The starting design was a 116-residue nanobody modelled against BioD, the ATP-dependent dethiobiotin synthetase protein from Alphaproteobacteria, of which the sequence here may be one domain.

Target: MSEDSFKERVEKGWLVAERVFGERPPEGQENGLLSDMVMATAYADIWSRPGLGLRDRSLITCIVLAVQEHEKELRVHLRGLANQGVSRLEAEKMMMHISIYIGWPKALEARRIMTEVFDELKIS

Starting nanobody: QLQLVESGGGLVQAGGSMRLSCAASGTVILLDMGWHRQAPGKQRELVAKILLGSRTLDDSVKGRFTISRDNTKNTVYLQMNSLKVEDTAVYYCAAIYPTPPGREYWGQGTQVTVSS

Structure prediction before any mutation:
């Protein structure tokens, strides 16, 4: 695979991420191959695939992040969830639904985080 | 390339107040925005950060400092009250994209000097 082909996948990754989140962070100096590999693989190769829409992928991602208690990443992906048109009610039902599988403490914490994000975004 | 420009630093007497501003040249809503400080001969340390409804302050400044942001102006503020001589440092604005790929952005810093 040529270096130009890899750079193209990295740029595709950023375009896909923009569709997920509604914007992308501005260009900055990149010092890591790992960062480029994430864009090329996670977004360009996986998030872009047909058959499962961005909304469903965002729901799944938020659930996994809630289980893993990755709070900062969860906040960003909850912004993405809102960008995909998921309502506060739907997000609350998601948190309630997962509680019976992941336990109340993790689910309540994820719901608190969702409330804070949606309040900051002014989503009723 | 995102530019972060700090302002509001300077000389202040102990017990006084000062507000730092960090203006970003682009959208910052996805970024974990914050302030770090570096006193002479010391390592840079986190002071405060703010991300999508979450605020974190270092224990040494809790109750004295407040962090806020205005996303419509792409600006983050650090309100510093009850300033102490040990708050003397260069204060840097930083922004971190907190999900992979983890891009970091740093300002040039602004000097805060607290005199007794």
């Amino acid at each position: 695979m040529s270096e130009d082909s890899f750079k193209e996948r990295v740029e595709k990754g950023w375009l896909v991420a923009e569709r997920v989140f509604g914007e992308r962070p501005p260009e900055g100096q990149e010092n890591g191959l790992l960062s480029d590999m994430v864009m090329a693989t996670a977004y360009a190769d996986i998030w872009s695939r047909p058959g499962l829409g961005l909304r469903d992928r965002s729901l799944i991602t938020c659930i996994v992040l809630a289980v893993q208690e990755h709070e900062k990443e969860l906040r960003v992906h909850l912004r993405g969830l809102a960008n995909q048109g998921v309502s506060r009610l739907e997000a609350e039902k998601m948190m309630m639904h997962i509680s019976i599988y992941i336990g109340w403490p993790k689910a309540l914490e994820a719901r608190r985080i969702m409330t804070e994000v949606f309040d900051e975004l002014k989503i009723s | 390339q995102l530019q972060l420009v700090e302002s509001g630093g300077g000389l202040v007497q102990a017990g006084g107040s000062m507000r730092l501003s960090c203006a970003a040249s682009g959208t910052v809503i996805l970024l974990d925005m914050g302030w770090h400080r570096q006193a002479p001969g010391k390592q840079r340390e986190l002071v405060a950060k703010i991300l999508l409804g979450s605020r974190t302050l270092d224990d040494s400044v809790k109750g004295r400092f407040t962090i806020s942001r205005d996303n419509t102006k792409n600006t983050v503020y650090l309100q510093m009250n009850s300033l102490k001589v040990e708050d003397t440092a260069v204060y840097y604005c930083a922004a971190i994209y907190p999900t992979p790929p983890g891009r970091e952005y740093w300002g040039q810093g602004t000097q805060v000097t607290v005199s007794s």

Residues are numbered sequentially along each chain, not by an antibody scheme. In CDR1, Leu30 lay against target Phe21, Glu23 and Arg79, and Asp32 formed a salt bridge with target Lys72. CDR2 rested on the target helix bearing Lys72, Arg75 and Val76, while CDR3 reached the target loop around Pro25 and Pro26. All structures, and the effect of every swap, came from prediction rather than measurement. Each design was built on and compared with the best so far, called the reference.

The first design was p.Lys49Arg + p.Gly53Ile, both in CDR2. Lys49 had sat near the like charge of target Lys72, and Gly53 had grazed target Arg75, Glu116 and Glu120. The pair was predicted to diminish binding greatly, and the nanobody could not be placed reliably. Crowding by isoleucine was plausible, but either swap could have been responsible.

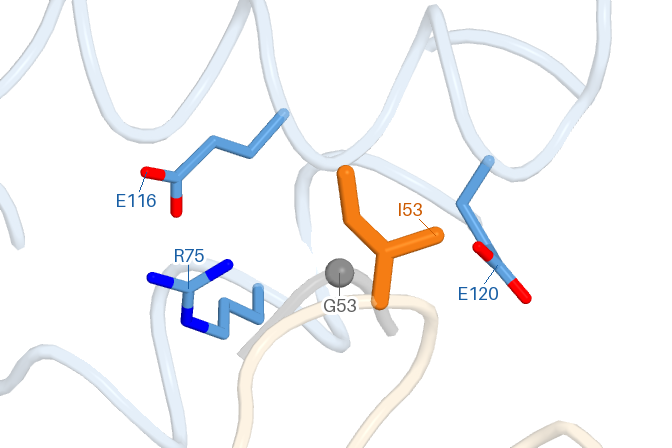
The p.Gly53Ile swap, laid onto the earlier pose, with the old residue gray, the new one orange and target Arg75, Glu116 and Glu120 blue. In every panel, a dashed line is a polar contact in that particular model; the text counts only contacts that most of the models share.

In p.Leu51Phe + p.Ile96Glu, the CDR2 leucine had touched target Lys72 and Arg75, while the CDR3 isoleucine had no lasting contact. This design was expected to be a stronger binder and became the reference. Phe51 kept both partners and added target Val76, and binder Thr99 gained a hydrogen bond to target Glu73. The broader ring probably covered the helix better, although Glu96, still without a steady partner, may have helped indirectly.

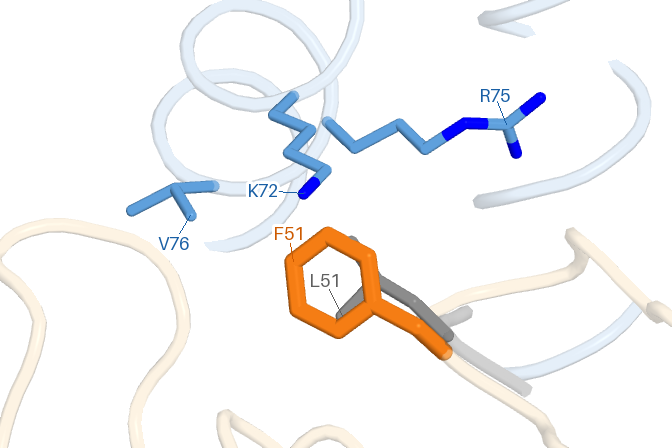
The p.Leu51Phe swap beside target Lys72, Arg75 and Val76.

Next, p.Pro101Gln + p.Tyr105Asn altered CDR3, where Pro101 had brushed target Asn31 and Tyr105 had hydrogen-bonded to target Gln29. The predicted effect was strongly negative, and no dependable pose emerged. Losing a rigid proline and a broad aromatic ring may have unsettled the loop.

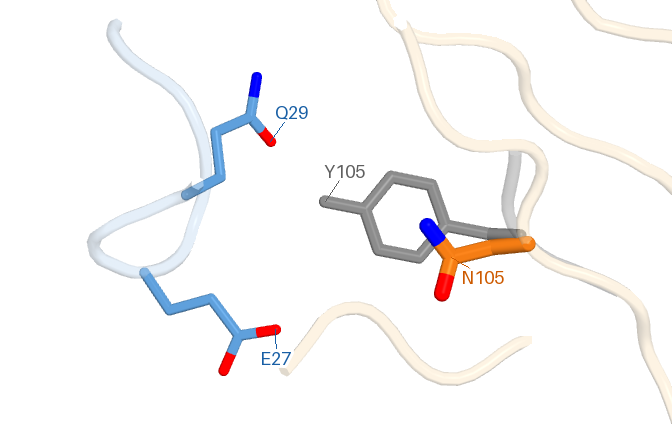
The p.Tyr105Asn swap, laid onto the earlier pose, near target Glu27 and Gln29.

The single swap p.Gly53His added a ring where CDR2 had skimmed target Arg75, Glu116 and Glu120. By the model, this nanobody was far less likely to bind, and its placement was uncertain. The ring may have been too bulky, or the turn may have needed a backbone shape that histidine adopts poorly.

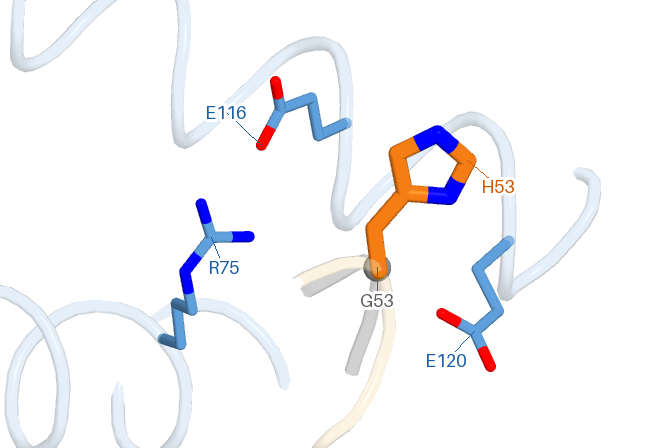
The p.Gly53His swap with target Arg75, Glu116 and Glu120.

The design p.Met33Leu + p.Pro98Ala changed a CDR1 and a CDR3 residue, neither in steady contact with the target in the reference. It was predicted to boost binding, and both swaps were carried forward. Leu33 made no lasting contact and Ala98 only grazed target Lys72 and Val76, but binder Ile29 gained a backbone hydrogen bond to target Glu23, and binder Leu30 reached target Val76. The benefit probably came from how the loops settled.

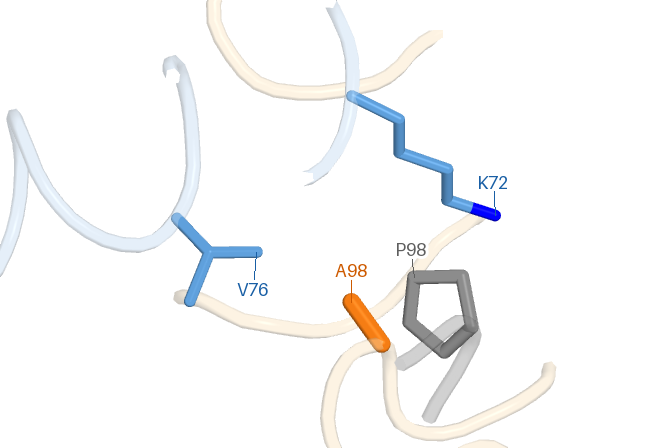
The p.Pro98Ala swap near target Lys72 and Val76.

In p.Thr99Pro + p.Pro100Gly, the CDR3 threonine had rested on target Phe21 and Val76, and the proline on target Trp14, Ser35 and Met39. Predicted binding was essentially unchanged, so the reference stayed. Pro99 kept the threonine's partners, Gly100 lost the proline's, and binder Glu96 gained a salt bridge to target Lys72. Gains and losses may have cancelled.

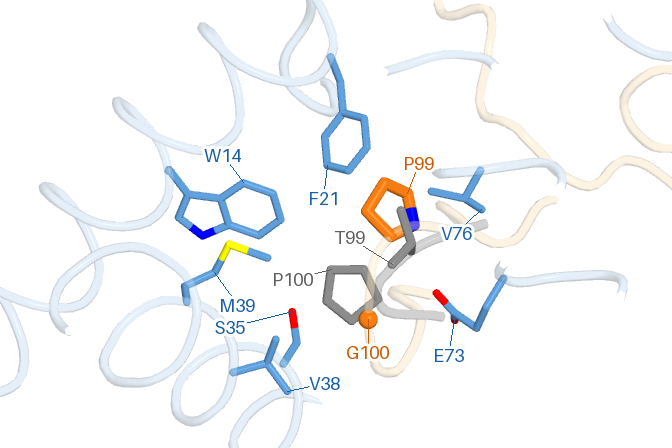
The p.Thr99Pro + p.Pro100Gly swaps with target Trp14, Phe21, Ser35, Met39 and Val76.

The swap p.Leu30His replaced a CDR1 side chain nestled among target Phe21, Glu23, Val76 and Arg79. A much weaker binder was expected, and the model settled on no trustworthy pose. A flat, polar imidazole probably suited this partly hydrophobic patch less well than leucine.

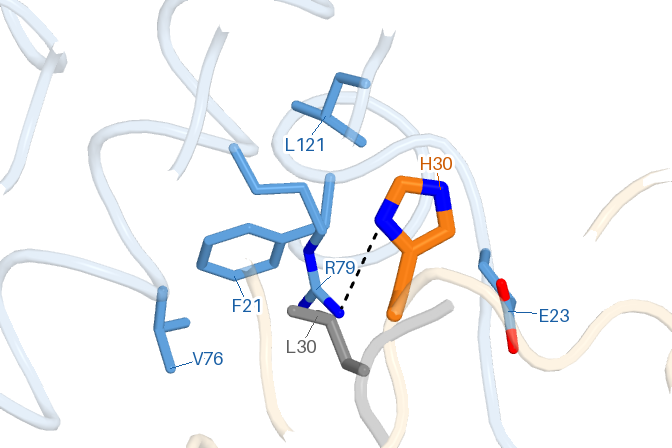
The p.Leu30His swap among target Phe21, Glu23, Val76 and Arg79.

Taken alone, p.Pro100Gly removed the ring that had met target Trp14, Ser35 and Met39. The predicted effect was negative. Glycine held none of these contacts, and binder Thr99 lost target Val76. Proline probably supplied both packing and stiffness, and the earlier paired design suggested that a proline at 99 could compensate.

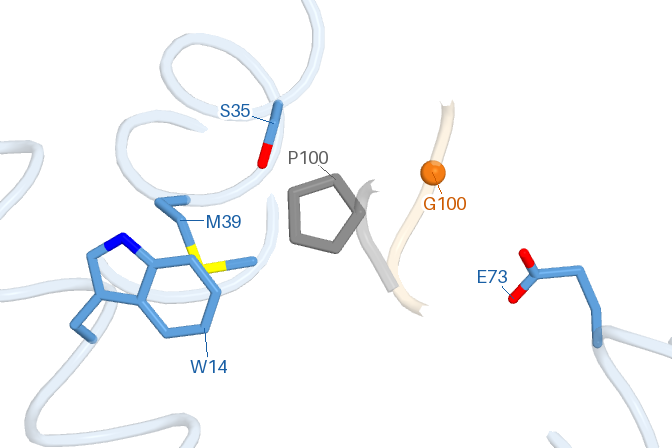
The p.Pro100Gly swap beside target Trp14, Ser35 and Met39.

For p.Leu31Met + p.Tyr105His, the CDR1 leucine had no steady partner and the CDR3 tyrosine had leaned on target Gln29. The design was less likely to bind, by the model. Met31 found no partner either, His105 hydrogen-bonded to target Gln29, and binder Ile29 lost target Leu121. Other contacts were gained, so the interface offered no clear explanation.

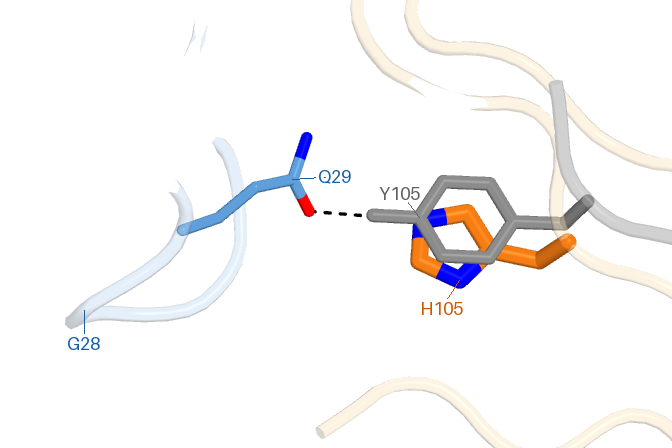
The p.Tyr105His swap near target Gly28 and Gln29.

The design p.Asp32Glu + p.Leu52Asp changed the CDR1 partner of target Lys72 and a CDR2 leucine lying against target Arg75, Val117 and Leu121. It was predicted to diminish binding sharply. Glu32 kept the salt bridge, and Asp52 formed new ones with target Arg75 and Arg79, but it left Val117 and Leu121 and sat near the like charge of target Glu120. The added ion pairs apparently could not repay that repulsion and the lost hydrophobic contact, though Glu32 may also have cost something.

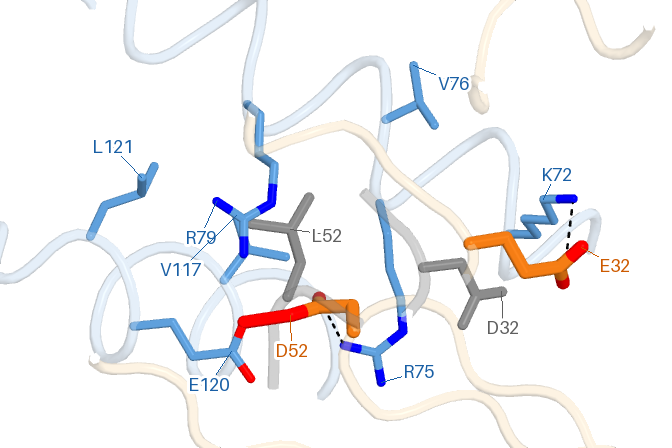
The p.Asp32Glu + p.Leu52Asp swaps with target Lys72, Arg75, Arg79 and Glu120.

In p.Gly53Arg + p.Tyr97Asn, the glycine had lightly touched target Arg75, Glu116 and Glu120, while the CDR3 tyrosine had hydrogen-bonded to target Glu23 and lain on Arg24 and Pro25. Binding was far less likely, by the model, which gave no reliable arrangement. Added bulk at 53, the missing ring at 97, or both could have been the cause.

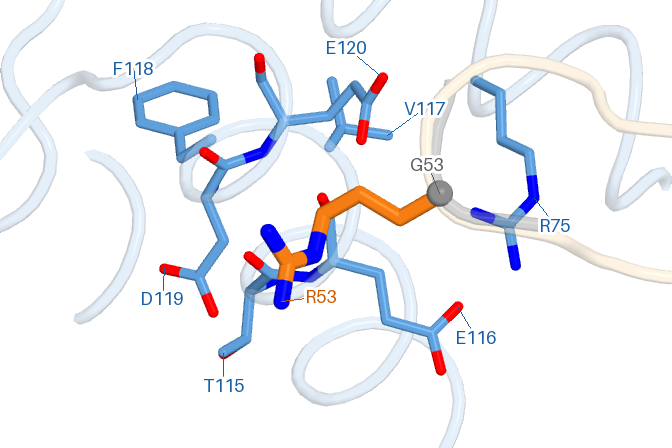
The p.Gly53Arg swap, laid onto the earlier pose, near target Arg75, Glu116, Asp119 and Glu120.

Then came p.Ile29Ser + p.Thr99Ile. Ile29 in CDR1 had contacted target Arg79 and Leu121, with a backbone hydrogen bond to Glu23, and Thr99 had touched target Phe21 and Val76. The predicted effect was about neutral, and neither swap was kept. Ser29 traded packing for additional hydrogen bonds to target Glu23 and Arg79, while Ile99 kept the threonine's partners. Both positions seemed to accept polar or nonpolar side chains.

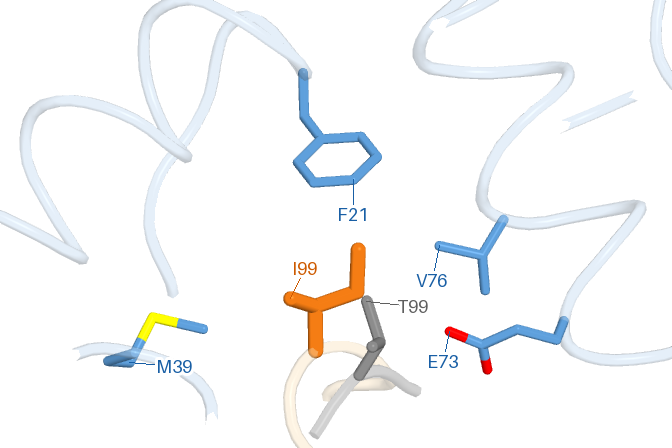
The p.Thr99Ile swap beside target Phe21, Met39, Glu73 and Val76.

With p.Asp32Thr + p.Leu52Trp, the swaps again fell on the salt bridge to target Lys72 and the leucine against target Arg75, Val117 and Leu121. This design was expected to be a far weaker binder. Thr32 made only a hydrogen bond to target Lys72, and Trp52 lay on target Glu120 and Leu121, without the backbone hydrogen bond that leucine had made to Arg75. The lost charge and an oversized indole were both plausible causes.

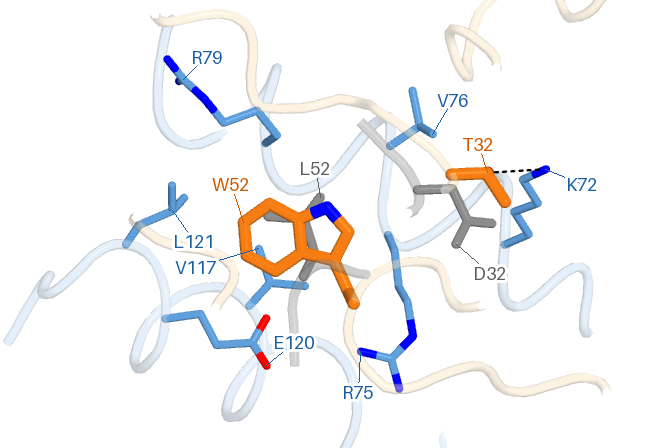
The p.Asp32Thr + p.Leu52Trp swaps with target Lys72, Arg75, Glu120 and Leu121.

The design p.Ile29Phe + p.Leu52Gly replaced two residues that shared target Leu121, the isoleucine also touching target Arg79 and the leucine target Arg75 and Val117. It was predicted to diminish binding. Phe29 retained target Arg79, but Gly52 only skimmed target Arg75 and Glu120, and neither held Leu121. Uncovering that hydrophobic patch was the likely cost.

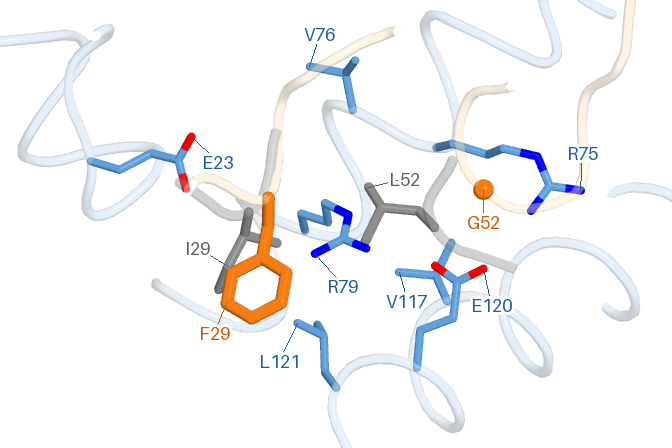
The p.Ile29Phe + p.Leu52Gly swaps among target Arg75, Arg79, Val117 and Leu121.

The swap p.Tyr97Trp enlarged the CDR3 ring that had hydrogen-bonded to target Glu23 and rested on Arg24 and Pro25. Its predicted effect was positive, making this design the reference. Trp97 gave up the hydrogen bond but stretched along the target loop from Glu23 to Pro26, and binder Arg103 gained contact with target Pro25 and a hydrogen bond to the Pro26 backbone. Aromatic faces pair well with proline rings, so the wider indole probably fitted this loop better.

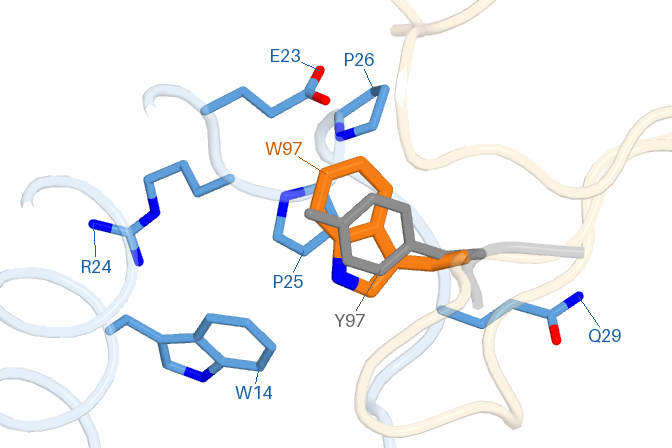
The p.Tyr97Trp swap along target Glu23, Arg24, Pro25 and Pro26.

In p.Gly53Asn, an amide side chain went where glycine had grazed target Arg75, Glu116 and Glu120. The design was expected to bind about as well as the reference and was not adopted. Asn53 touched target Glu116 and hydrogen-bonded to its backbone. Asparagine is compact and readily adopts glycine-like turn shapes, which may explain why it was tolerated, although the reference had changed since the bulkier residues were tried.

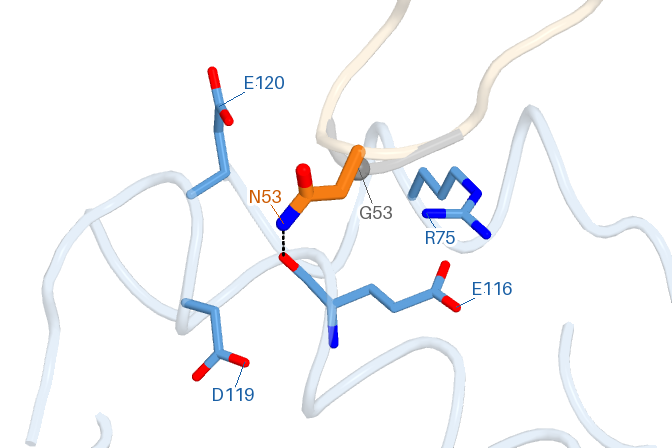
The p.Gly53Asn swap near target Arg75, Glu116, Asp119 and Glu120.

The CDR3 pair p.Trp97Asn + p.Thr99Tyr replaced the indole along target Glu23 to Pro26 and the threonine on target Phe21 and Val76. A large loss of binding was predicted. Tyr99 kept its partners and added packing and a hydrogen bond with target Tyr43, but Asn97 scarcely reached target Pro25, Pro26 and Asn31. Lost aromatic cover was the likelier cause, though it was not tested alone.

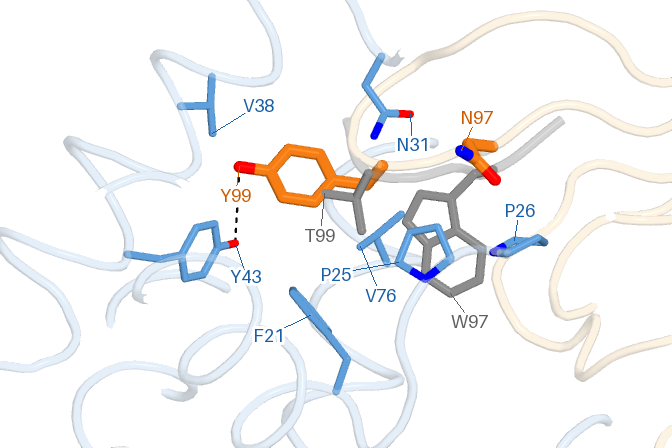
The p.Trp97Asn + p.Thr99Tyr swaps with target Phe21, Pro25, Pro26, Tyr43 and Val76.

In p.Leu30Thr + p.Arg103Leu, the leucine had pressed on target Phe21, Glu23 and Arg79, and the CDR3 arginine had hydrogen-bonded to target Asn31 and the backbone of Pro26 and Gln29. The predicted effect was strongly negative. Thr30 hydrogen-bonded to target Glu23 but lost the packing, whereas Leu103 lay against target Pro25, Gln29 and Asn31 without hydrogen bonds. Each site seemed to have lost the chemistry that suited it, but their shares could not be separated.

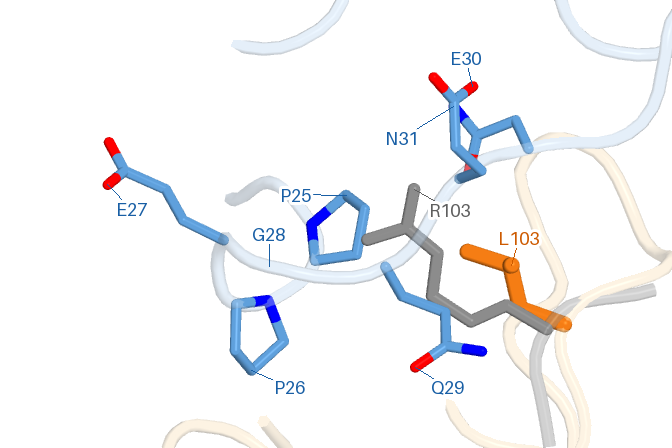
The p.Arg103Leu swap beside target Pro25, Pro26, Gln29 and Asn31.

The best design overall carried p.Met33Leu + p.Leu51Phe + p.Ile96Glu + p.Tyr97Trp + p.Pro98Ala. It had a confidently modelled interface and was expected to be a far stronger binder than the start.

Final nanobody: QLQLVESGGGLVQAGGSMRLSCAASGTVILLDLGWHRQAPGKQRELVAKIFLGSRTLDDSVKGRFTISRDNTKNTVYLQMNSLKVEDTAVYYCAAEWATPPGREYWGQGTQVTVSS

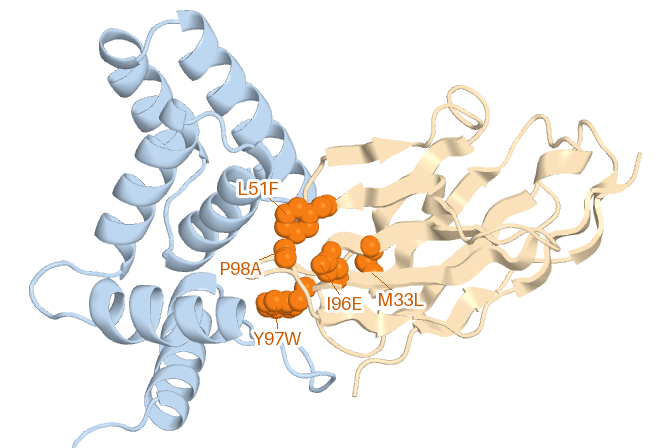
The whole final complex, with the target pale blue, the binder pale orange and the side chains that differ from the start as orange spheres.

Against this target, the predictions favored hydrophobic side chains of fitting size, supported by a few polar links. On the helices, these were binder Leu30 against target Phe21, binder Phe51 across target Lys72, Arg75 and Val76, and binder Leu52 against target Val117 and Leu121, with binder Asp32 paired to target Lys72. Along the target loop from Glu23 to Asn31, they favored a large aromatic at binder position 97, best as tryptophan, with Arg103 and Tyr105 supplying hydrogen bonds to the target backbone. Binder Pro100 covered target Trp14, Ser35 and Met39, while binder positions 29 and 99 appeared more permissive.

The predictions disfavored designs with polar residues at binder position 30, bulky ones at 53, asparagine at 97, or a charged, very large or absent side chain at 52, although several of these were seen only in paired swaps. New salt bridges or hydrogen bonds gained at the expense of hydrophobic packing at best left predicted binding unchanged.